# Tuning an antibody Fv against an AtuA-like ferredoxin-fold protein

The starting design is an antibody Fv whose heavy and light chains both sit against the target, an AtuA-like ferredoxin-fold domain-containing protein from Pseudomonadota.

Target sequence: MKLRLSQIAHARSGDKADRADIGLFAWGEAGYAALLEAVTPQRVADHFAHLLGGNEATRVERYPLPNILALKFVLNGALSGGAAHSLRSDNLGKTIAAQLLRMEVELSEDLASKLLDEARRATEAM

Starting Fv: VH: EVQLVESGGGLVQPGGSLRLSCAASGFTFDDYAMHWVRQAPGKGLEWVASIIAVIDYTSYADSVKGRFTISADTSKNTAYLQMNSLRAEDTAVYYCARSIVLGGGGNRSGSYLRLDYWGQGTLVTVSS VL: DIQMTQSPSSLSASVGDRVTITCRASQSIIKYLAWYQQKPGKAPKLLIYSASSLQSGVPSRFSGSRSGTDFTLTISSLQPEDFATYYCQQNLSNSFTFGQGTKVEIK

Predicted starting complex, target first:
């Protein structure tokens, strides 16, 4: 079953404008485990190839942060014209988190159902 | 050669404070997360705290939250554990350990929390 | 928190014996399980990570396996230097829970 990350997780850009970083947050432990297995540096590099000027996995650092149920990504690379402008813009810092959430992942039907229910419960409590 | 050398242990009264140090050498400090793991006499291992200095990330076991603070000085390749409001149950050997945060070569994802090198430990005794 | 239950708590064995130690997680931890060896008065040493991957410099007589939430450390032919206490550790969740240990003693 294909899901978009926005259906099972949330994200925000990092605290500092001088780095291209994204926090990807699960709603619970099951979601965190699923993100850890599915959202690899290679997948992120492919997803942002247009911004990074290539899709080598070495352009993406991933930091597992299990105590806050998050994966932190740092996008490294030679940024070309429009990509460099995009990452340095105040507004585009917010859009790279939203762009990550458009990524699709393949999950078993049982796990997908569990994670959708997890996200529903978490967002209803907001 | 990789080395992790703990220091700062000793005898302290309940409610007292100690600061432990873990001096690191033989590797690129910024590529690793640093951790404290303790072992009470005759007991098993218990994770205490972790730091990833390059991203200002810290985490703590519930048993020490609010009392202990992990920190690092990357210019000195040293991690610290500030222990306040010490209790008898904090009596243990305190090990520092490292885990790689960024995989080598083409793998830019940390191998999460495999503690591939440990110091020899420093004893903390909390007794009246 | 994820609890890790090791068995047995201790065992006696002779040099050359095949030794098996098990560790059960209270919930799925996928492959995020490590094994450590600790000798008296010494720091722990990593043997196995990701359930079955051998750490560099560790002899090939050590192996790890997984079946669901059950994990096994096997020593195919016990050597004199293998008498120690062995710990499993889950490293998926935020508590990073260790098993209580298995002491392997000389018979």
């Amino acid at each position: 079953m294909k899901l978009r990350l926005s259906q099972i997780a949330h994200a925000r850009s990092g605290d500092k404008a001088d780095r291209a970083d994204i926090g990807l947050f699960a709603w619970g432990e099951a979601g965190y485990a699923a993100l850890l297995e599915a959202v690899t540096p290679q997948r992120v590099a492919d997803h942002f190839a247009h911004l990074l000027g290539g899709n080598e996995a070495t352009r993406v650092e991933r930091y597992p942060l299990p105590n806050i149920l998050a994966l932190k990504f740092v996008l490294n690379g030679a940024l070309s014209g429009g990509a460099a402008h995009s990452l340095r813009s105040d507004n585009l810092g917010k859009t790279i988190a939203a762009q990550l959430l458009r990524m699709e992942v393949e999950l078993s039907e049982d796990l997908a159902s569990k994670l959708l229910d997890e996200a529903r419960r978490a967002t209803e409590a907001m | 050669e990789v080395q992790l050398v703990e220091s700062g242990g000793g005898l302290v009264q309940p409610g007292g404070s100690l600061r432990l140090s873990c001096a690191a050498s033989g590797f690129t400090f910024d590529d690793y997360a640093m951790h404290w793991v303790r072992q009470a006499p005759g007991k098993g291992l218990e994770w205490v705290a972790s730091i990833i200095a390059v991203i200002d990330y810290t985490s703590y076991a519930d048993s020490v939250k609010g009392r202990f603070t992990i920190s690092a000085d990357t210019s000195k390749n040293t991690a610290y554990l500030q222990m306040n409001s010490l209790r008898a149950e904090d009596t243990a050997v305190y090990y520092c350990a490292r885990s790689i945060v960024l995989g080598g070569g083409g793998n830019r994802s940390g191998s999460y929390l495999r503690l591939d090198y440990w110091g020899q430990g420093t004893l903390v005794t909390v007794s009246s | 928190d994820i609890q890790m239950t090791q068995s047995p708590s201790s065992l006696s064995a002779s040099v050359g014996d095949r030794v098996t130690i098990t560790c059960r997680a209270s919930q799925s931890i996928i492959k995020y399980l490590a094994w450590y060896q600790q000798k008296p008065g010494k720091a722990p040493k990593l043997l196995i990570y990701s359930a079955s991957s051998l750490q560099s410099g560790v002899p090939s007589r050590f192996s790890g396996s997984r079946s669901g939430t059950d994990f096994t450390l096997t020593i195919s032919s016990l050597q004199p230097e293998d008498f120690a206490t062995y710990y499993c550790q889950q490293n998926l969740s935020n508590s990073f829970t260790f098993g209580q240990g298995t002491k392997v003693e000389i018979k």

Antibody residues carry H: or L: and are numbered sequentially along each chain, while unprefixed residues belong to the target. Every structure and binding effect here is a computed estimate, not a measurement.

The heavy chain covers the target strand from V60 to L65. H:I52, H:I55, H:V101 and H:L102 gather around Y63, while H:R108 and H:S109 make polar contacts with E61 and R62. The light chain lies against the helix carrying Y32, A33, L36 and E37. Both chains reach the loop at P66 and N67.

## L:Y32->H

Versus the starting design, L:Y32->H is predicted to bind far worse. The tyrosine, in CDR-L1, packs against L36 and E37 and hydrogen-bonds to E37. With histidine, the complex has no reliable pose, so there are no new contacts to read. Histidine can donate a hydrogen bond too, but it is shorter and probably cannot cover the leucine while reaching the glutamate. The tyrosine stays.

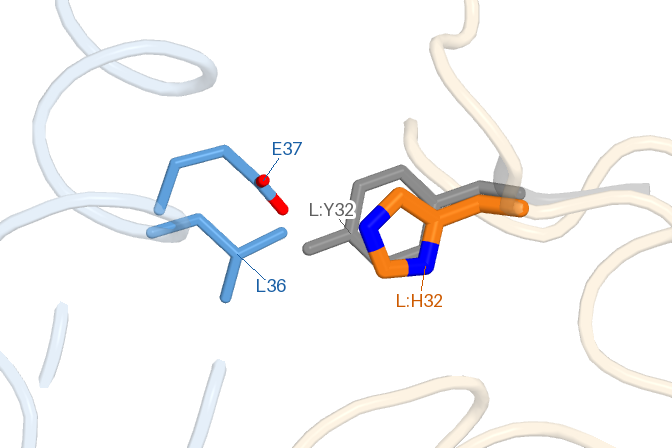
L:Y32->H laid onto the earlier pose beside L36 and E37, with the old side chain gray, the new one orange and target residues blue. Each close-up shows one of several predicted models, with close polar atoms joined by dashes; a bond that most other predictions lack is treated as absent in the text.

## H:S59->A, H:G106->R and H:S109->N

Binding-wise, the variant with H:S59->A, H:G106->R and H:S109->N is predicted to be severely impaired. Originally, H:S59 in CDR-H2 rests against N67. In CDR-H3, H:G106 grazes A57 and T58, and H:S109 sits against P41 and R62, with a hydrogen bond to the arginine.

The variant has no dependable placement on the target. Replacing glycine with arginine could restrict the loop, and asparagine could upset the serine's hydrogen bond, but these effects cannot be separated. All three substitutions are dropped.

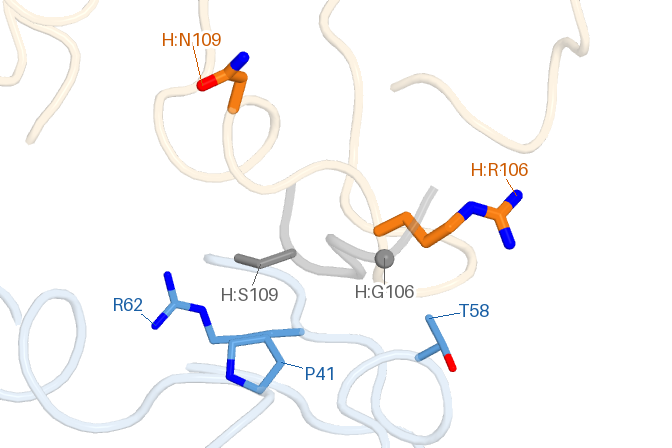
H:S109->N and H:G106->R laid onto the earlier pose, with P41, T58 and R62.

## L:K31->E, L:Y32->F and L:N94->V

Scoring L:K31->E, L:Y32->F and L:N94->V together suggests much poorer binding to the target. In the starting design, L:K31 forms a salt bridge with E37, the same glutamate that accepts L:Y32's hydrogen bond. L:N94, in CDR-L3, lies against P66 and N67.

No convincing pose emerges. Glutamate would put a negative charge near E37 just as phenylalanine removes the tyrosine hydroxyl, which is a plausible explanation, though valine may contribute too. None of these is kept.

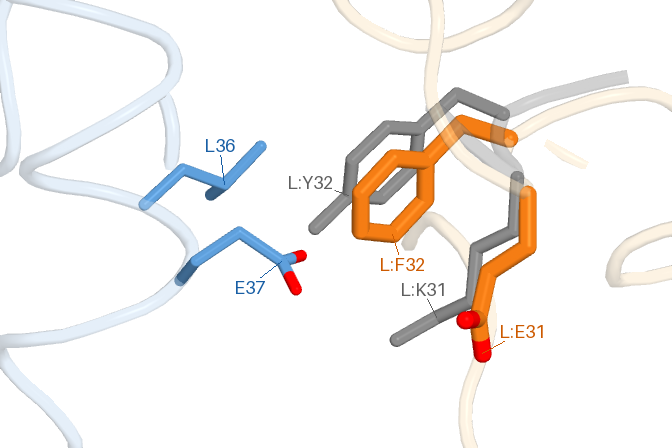
L:Y32->F and L:K31->E laid onto the earlier pose, with L36 and E37.

## H:G105->N, L:Y32->F and L:N94->D

The modeling suggests that combining H:G105->N, L:Y32->F and L:N94->D greatly loosens binding. H:G105, in CDR-H3, originally only brushes T58, while the light-chain residues hold the helix and loop contacts just described.

Again the pose is too uncertain to interpret. Phenylalanine at L:32 is shared with the previous design, which casts suspicion on the missing hydroxyl, but both designs have other changes. The starting design remains the best so far.

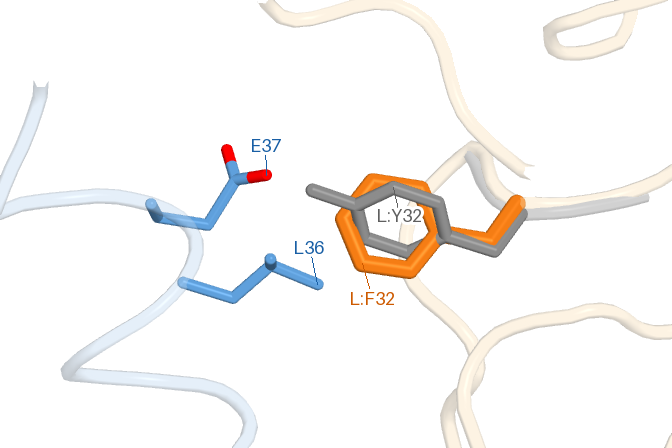
L:Y32->F laid onto the earlier pose, with L36 and E37.

## L:F96->W

The L:F96->W mutant should bind less avidly than the best design so far, according to the prediction. The phenylalanine in CDR-L3 packs against P66, a common pairing of an aromatic face with a proline ring. Tryptophan makes no consistent contact with the target. Its larger double ring may not settle into the same space, and it is not carried forward.

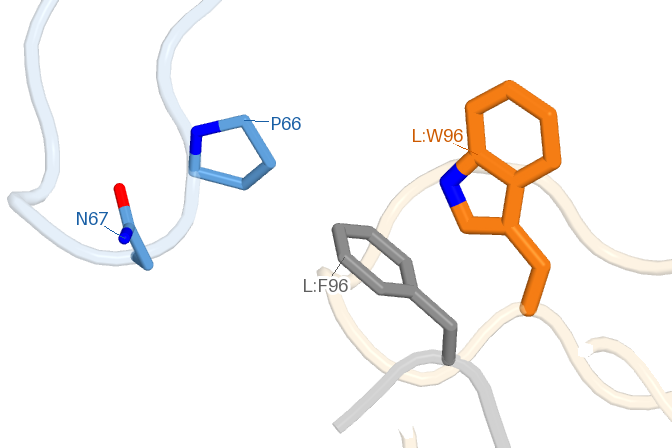
L:F96->W with target residues P66 and N67.

## H:G105->A

Versus the best design so far, H:G105->A is predicted to bind about equally well. The glycine's faint touch on T58 disappears, and alanine finds no lasting partner. H:R108 also stops packing against E61. These contacts apparently matter little, and with nothing gained, the glycine stays.

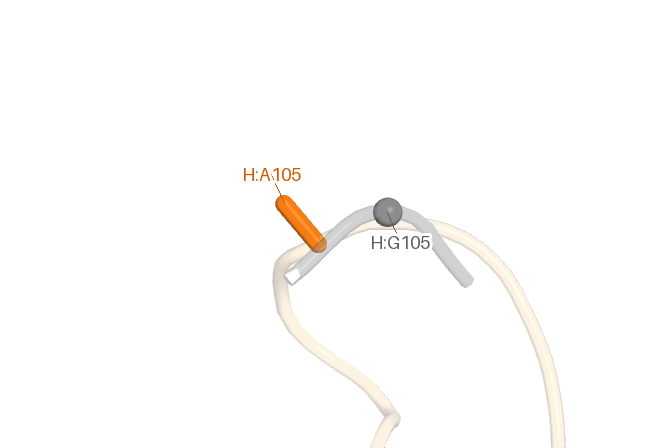
H:G105->A, with no target residue close enough to be drawn.

## H:Y112->D

In predicted binding, the H:Y112->D variant is essentially unchanged. This CDR-H3 tyrosine lies against P64 and P66, whereas aspartate has no steady hold on the target.

The neighbors seem to compensate. H:L113 takes over packing against both prolines and H:S111 gains a hydrogen bond to R62, although H:R108 loses its packing on E61. A flexible loop can evidently cover the same patch in different ways. The substitution is not adopted.

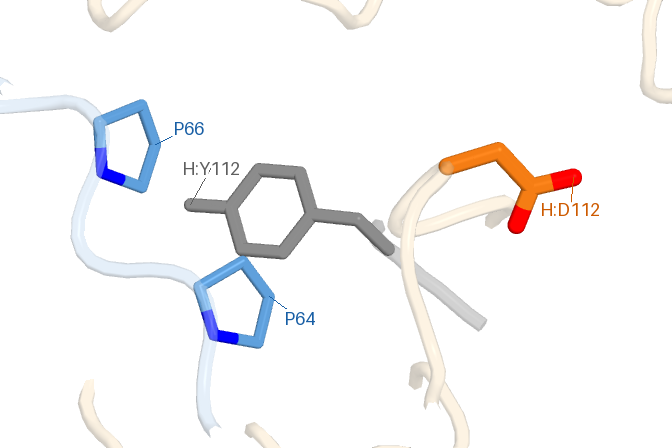
H:Y112->D with target residues P64 and P66.

## L:F96->Y

Scoring L:F96->Y suggests better binding to the target. Where phenylalanine packs against P66, tyrosine touches it only lightly, so the contacts do not explain the gain. Together with the tryptophan result, this suggests that a single six-membered ring suits the position, with room for a hydroxyl. This becomes the best design so far, and L:Y96 is carried forward.

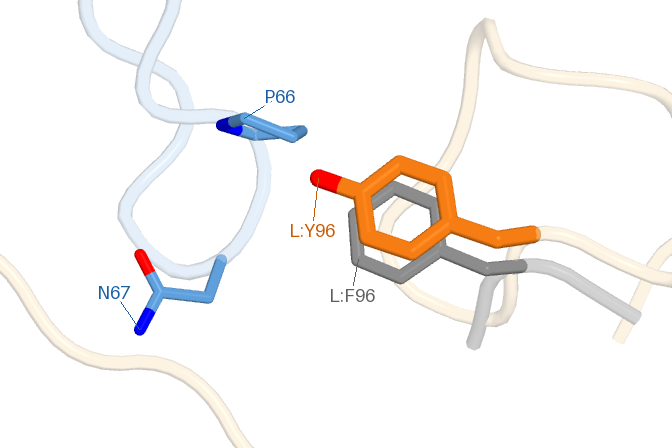
L:F96->Y with target residues P66 and N67.

## L:Y32->N

The modeling suggests that L:Y32->N, versus the best design so far, loosens binding sharply. The tyrosine's packing on L36 and E37 and its hydrogen bond to E37 give way to a complex with no trustworthy pose.

Asparagine, like histidine, offers a hydrogen-bond donor without tyrosine's reach, while phenylalanine offers the ring without the donor. The simplest reading of all these variants is that the site needs both features, so the tyrosine is retained.

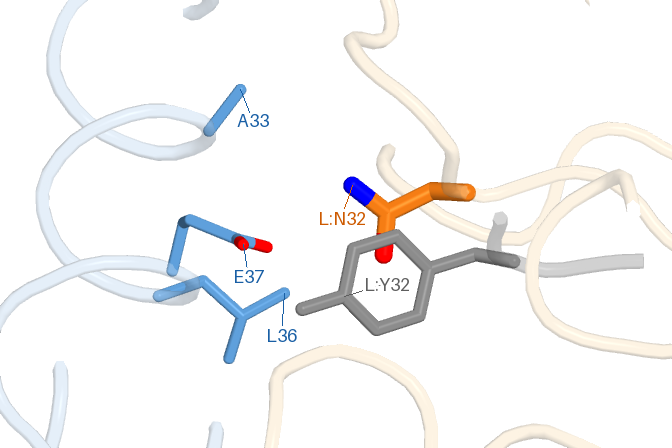
L:Y32->N with target residues A33, L36 and E37.

## L:L92->Y

The L:L92->Y mutant is expected to bind far less avidly than the best design so far. This CDR-L3 leucine nestles against the target's Y32 and A33, and with tyrosine the Fv cannot be placed with confidence. Alanine's small side chain lets a partner come close to the helix, so a long, rigid ring may simply not fit where leucine does. Leucine stays.

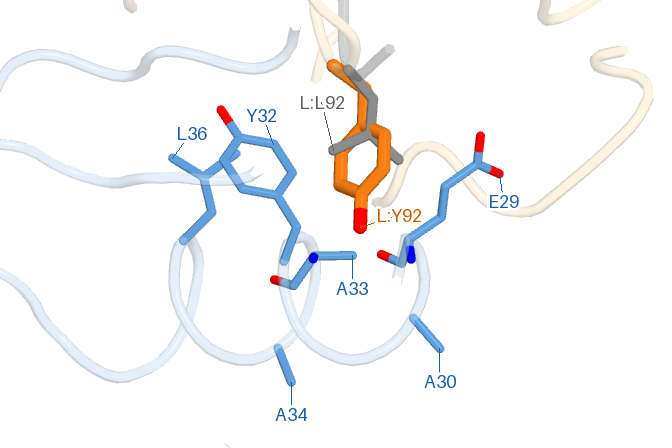
L:L92->Y laid onto the earlier pose, with target residues E29, A30, Y32, A33, A34 and L36.

## L:N94->R

Versus the best design so far, L:N94->R is predicted to bind about as well. Asparagine packs against P66 and N67. Arginine keeps N67, gives up P66 and reaches E29 to form a salt bridge. The ion pair may only just repay the lost packing and the cost of desolvating and ordering a long charged side chain. The substitution is not kept.

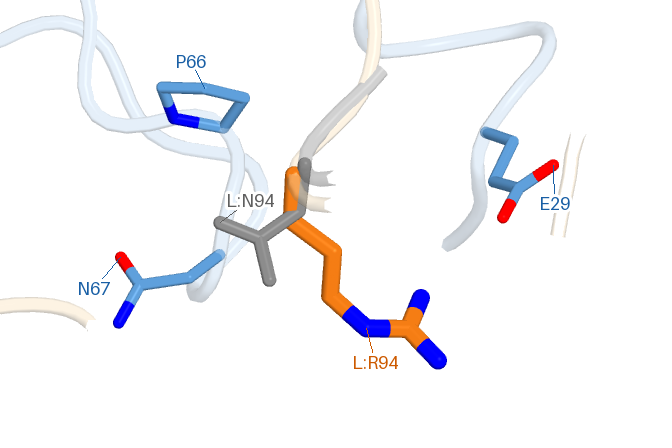
L:N94->R with target residues E29, P66 and N67.

## H:L102->F, H:G103->E and L:N94->T

Binding-wise, the variant with H:L102->F, H:G103->E and L:N94->T is predicted to be improved. In the best design so far, neither CDR-H3 residue touches the target consistently, although H:L102 does in the starting model.

Now H:F102 packs against E61 and Y63. H:E103 forms a salt bridge with R62, and their backbones hydrogen-bond, much as neighboring strands do. L:T94 loses P66 but stays against N67 and hydrogen-bonds to its backbone. Elsewhere, H:V54 loses contact with Y63.

Each new side chain suits its surroundings, but none can be credited alone. All three carry forward in the new best design so far.

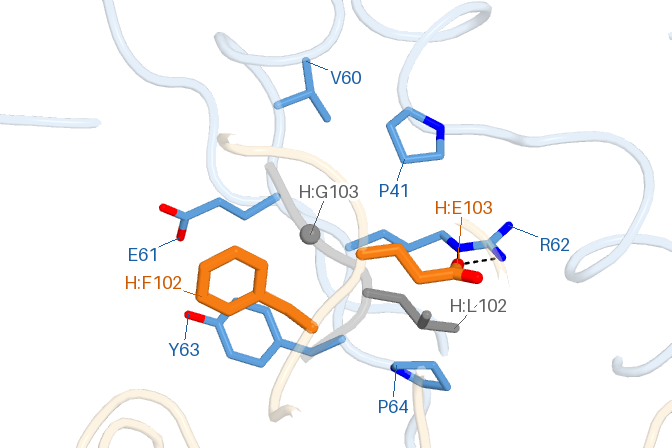
H:L102->F and H:G103->E with P41, V60, E61, R62, Y63 and P64.

## H:E103->D, H:Y112->R and L:T94->Y

Scoring H:E103->D, H:Y112->R and L:T94->Y together suggests poorer binding. Aspartate preserves both the salt bridge and the backbone bond with R62, and adds packing against P41. H:G105 also gains a backbone hydrogen bond to A57.

On the other hand, H:R112 makes no stable contact where tyrosine had been covering L36 and P64. L:Y94 packs against P66 and N67 but lacks threonine's bond to the N67 backbone. Either loss could matter, though the earlier aspartate at H:112 cautions against blaming the missing ring alone. The set is dropped.

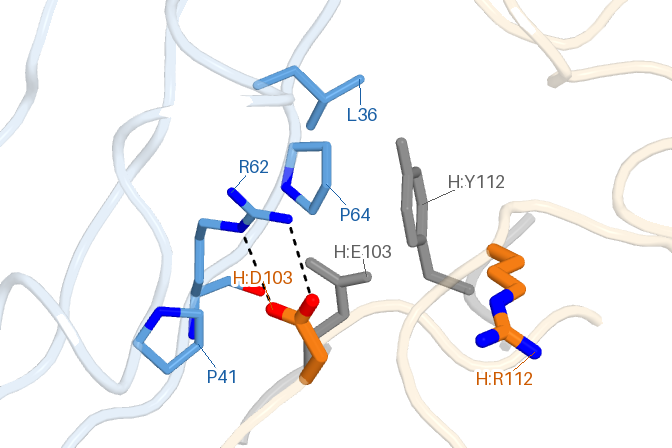
H:E103->D and H:Y112->R with L36, P41, R62 and P64.

## H:V101->A

The modeled complex suggests that H:V101->A, versus the best design so far, tightens binding. Both valine and alanine pack against Y63 from CDR-H3, so the contacts offer no direct explanation. Removing valine's branching may let the loop settle more comfortably around Y63 and the neighboring H:F102. The alanine is kept.

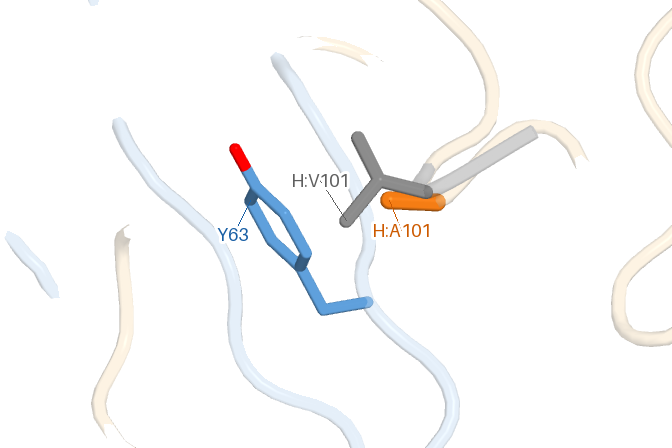
H:V101->A with target residue Y63.

## The resulting design

The best design overall carries H:V101->A, H:L102->F, H:G103->E, L:N94->T and L:F96->Y. It is predicted to bind far better than the start, with a confidently modeled interface.

Final Fv: VH: EVQLVESGGGLVQPGGSLRLSCAASGFTFDDYAMHWVRQAPGKGLEWVASIIAVIDYTSYADSVKGRFTISADTSKNTAYLQMNSLRAEDTAVYYCARSIAFEGGGNRSGSYLRLDYWGQGTLVTVSS VL: DIQMTQSPSSLSASVGDRVTITCRASQSIIKYLAWYQQKPGKAPKLLIYSASSLQSGVPSRFSGSRSGTDFTLTISSLQPEDFATYYCQQNLSTSYTFGQGTKVEIK

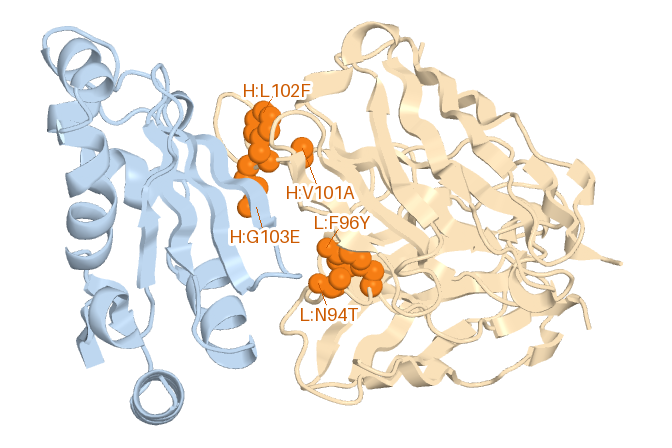
The whole final complex, with the target pale blue, the Fv pale orange and side chains that differ from the start as orange spheres.

## What this target wants from a binder

On the helix, the predictions favor tyrosine at L:32, covering L36 and hydrogen-bonding to E37, and leucine at L:92 against the target's Y32 and A33. L:I30 adds nonpolar packing alongside them.

On the strand, they favor a hydrophobic cluster around Y63, made of H:I52, H:I55, a small alanine at H:101 and phenylalanine at H:102. An acidic H:103 pairs with R62, while H:E103 and H:G105 hydrogen-bond to the target's backbone. The original contacts from H:R108, H:S109 and L:K31 are absent from the final model.

At the P66 and N67 loop, they favor tyrosine at L:96 and a small polar threonine at L:94, which joins H:Y57 in bonding to the N67 backbone. Support for H:F102, H:E103 and L:T94 comes only as a group.

The predictions argue against shortening L:Y32, probably against removing its hydroxyl, and against tyrosine at L:92 or tryptophan at L:96. An added salt bridge is no guarantee either, since the one to E29 brings no predicted gain.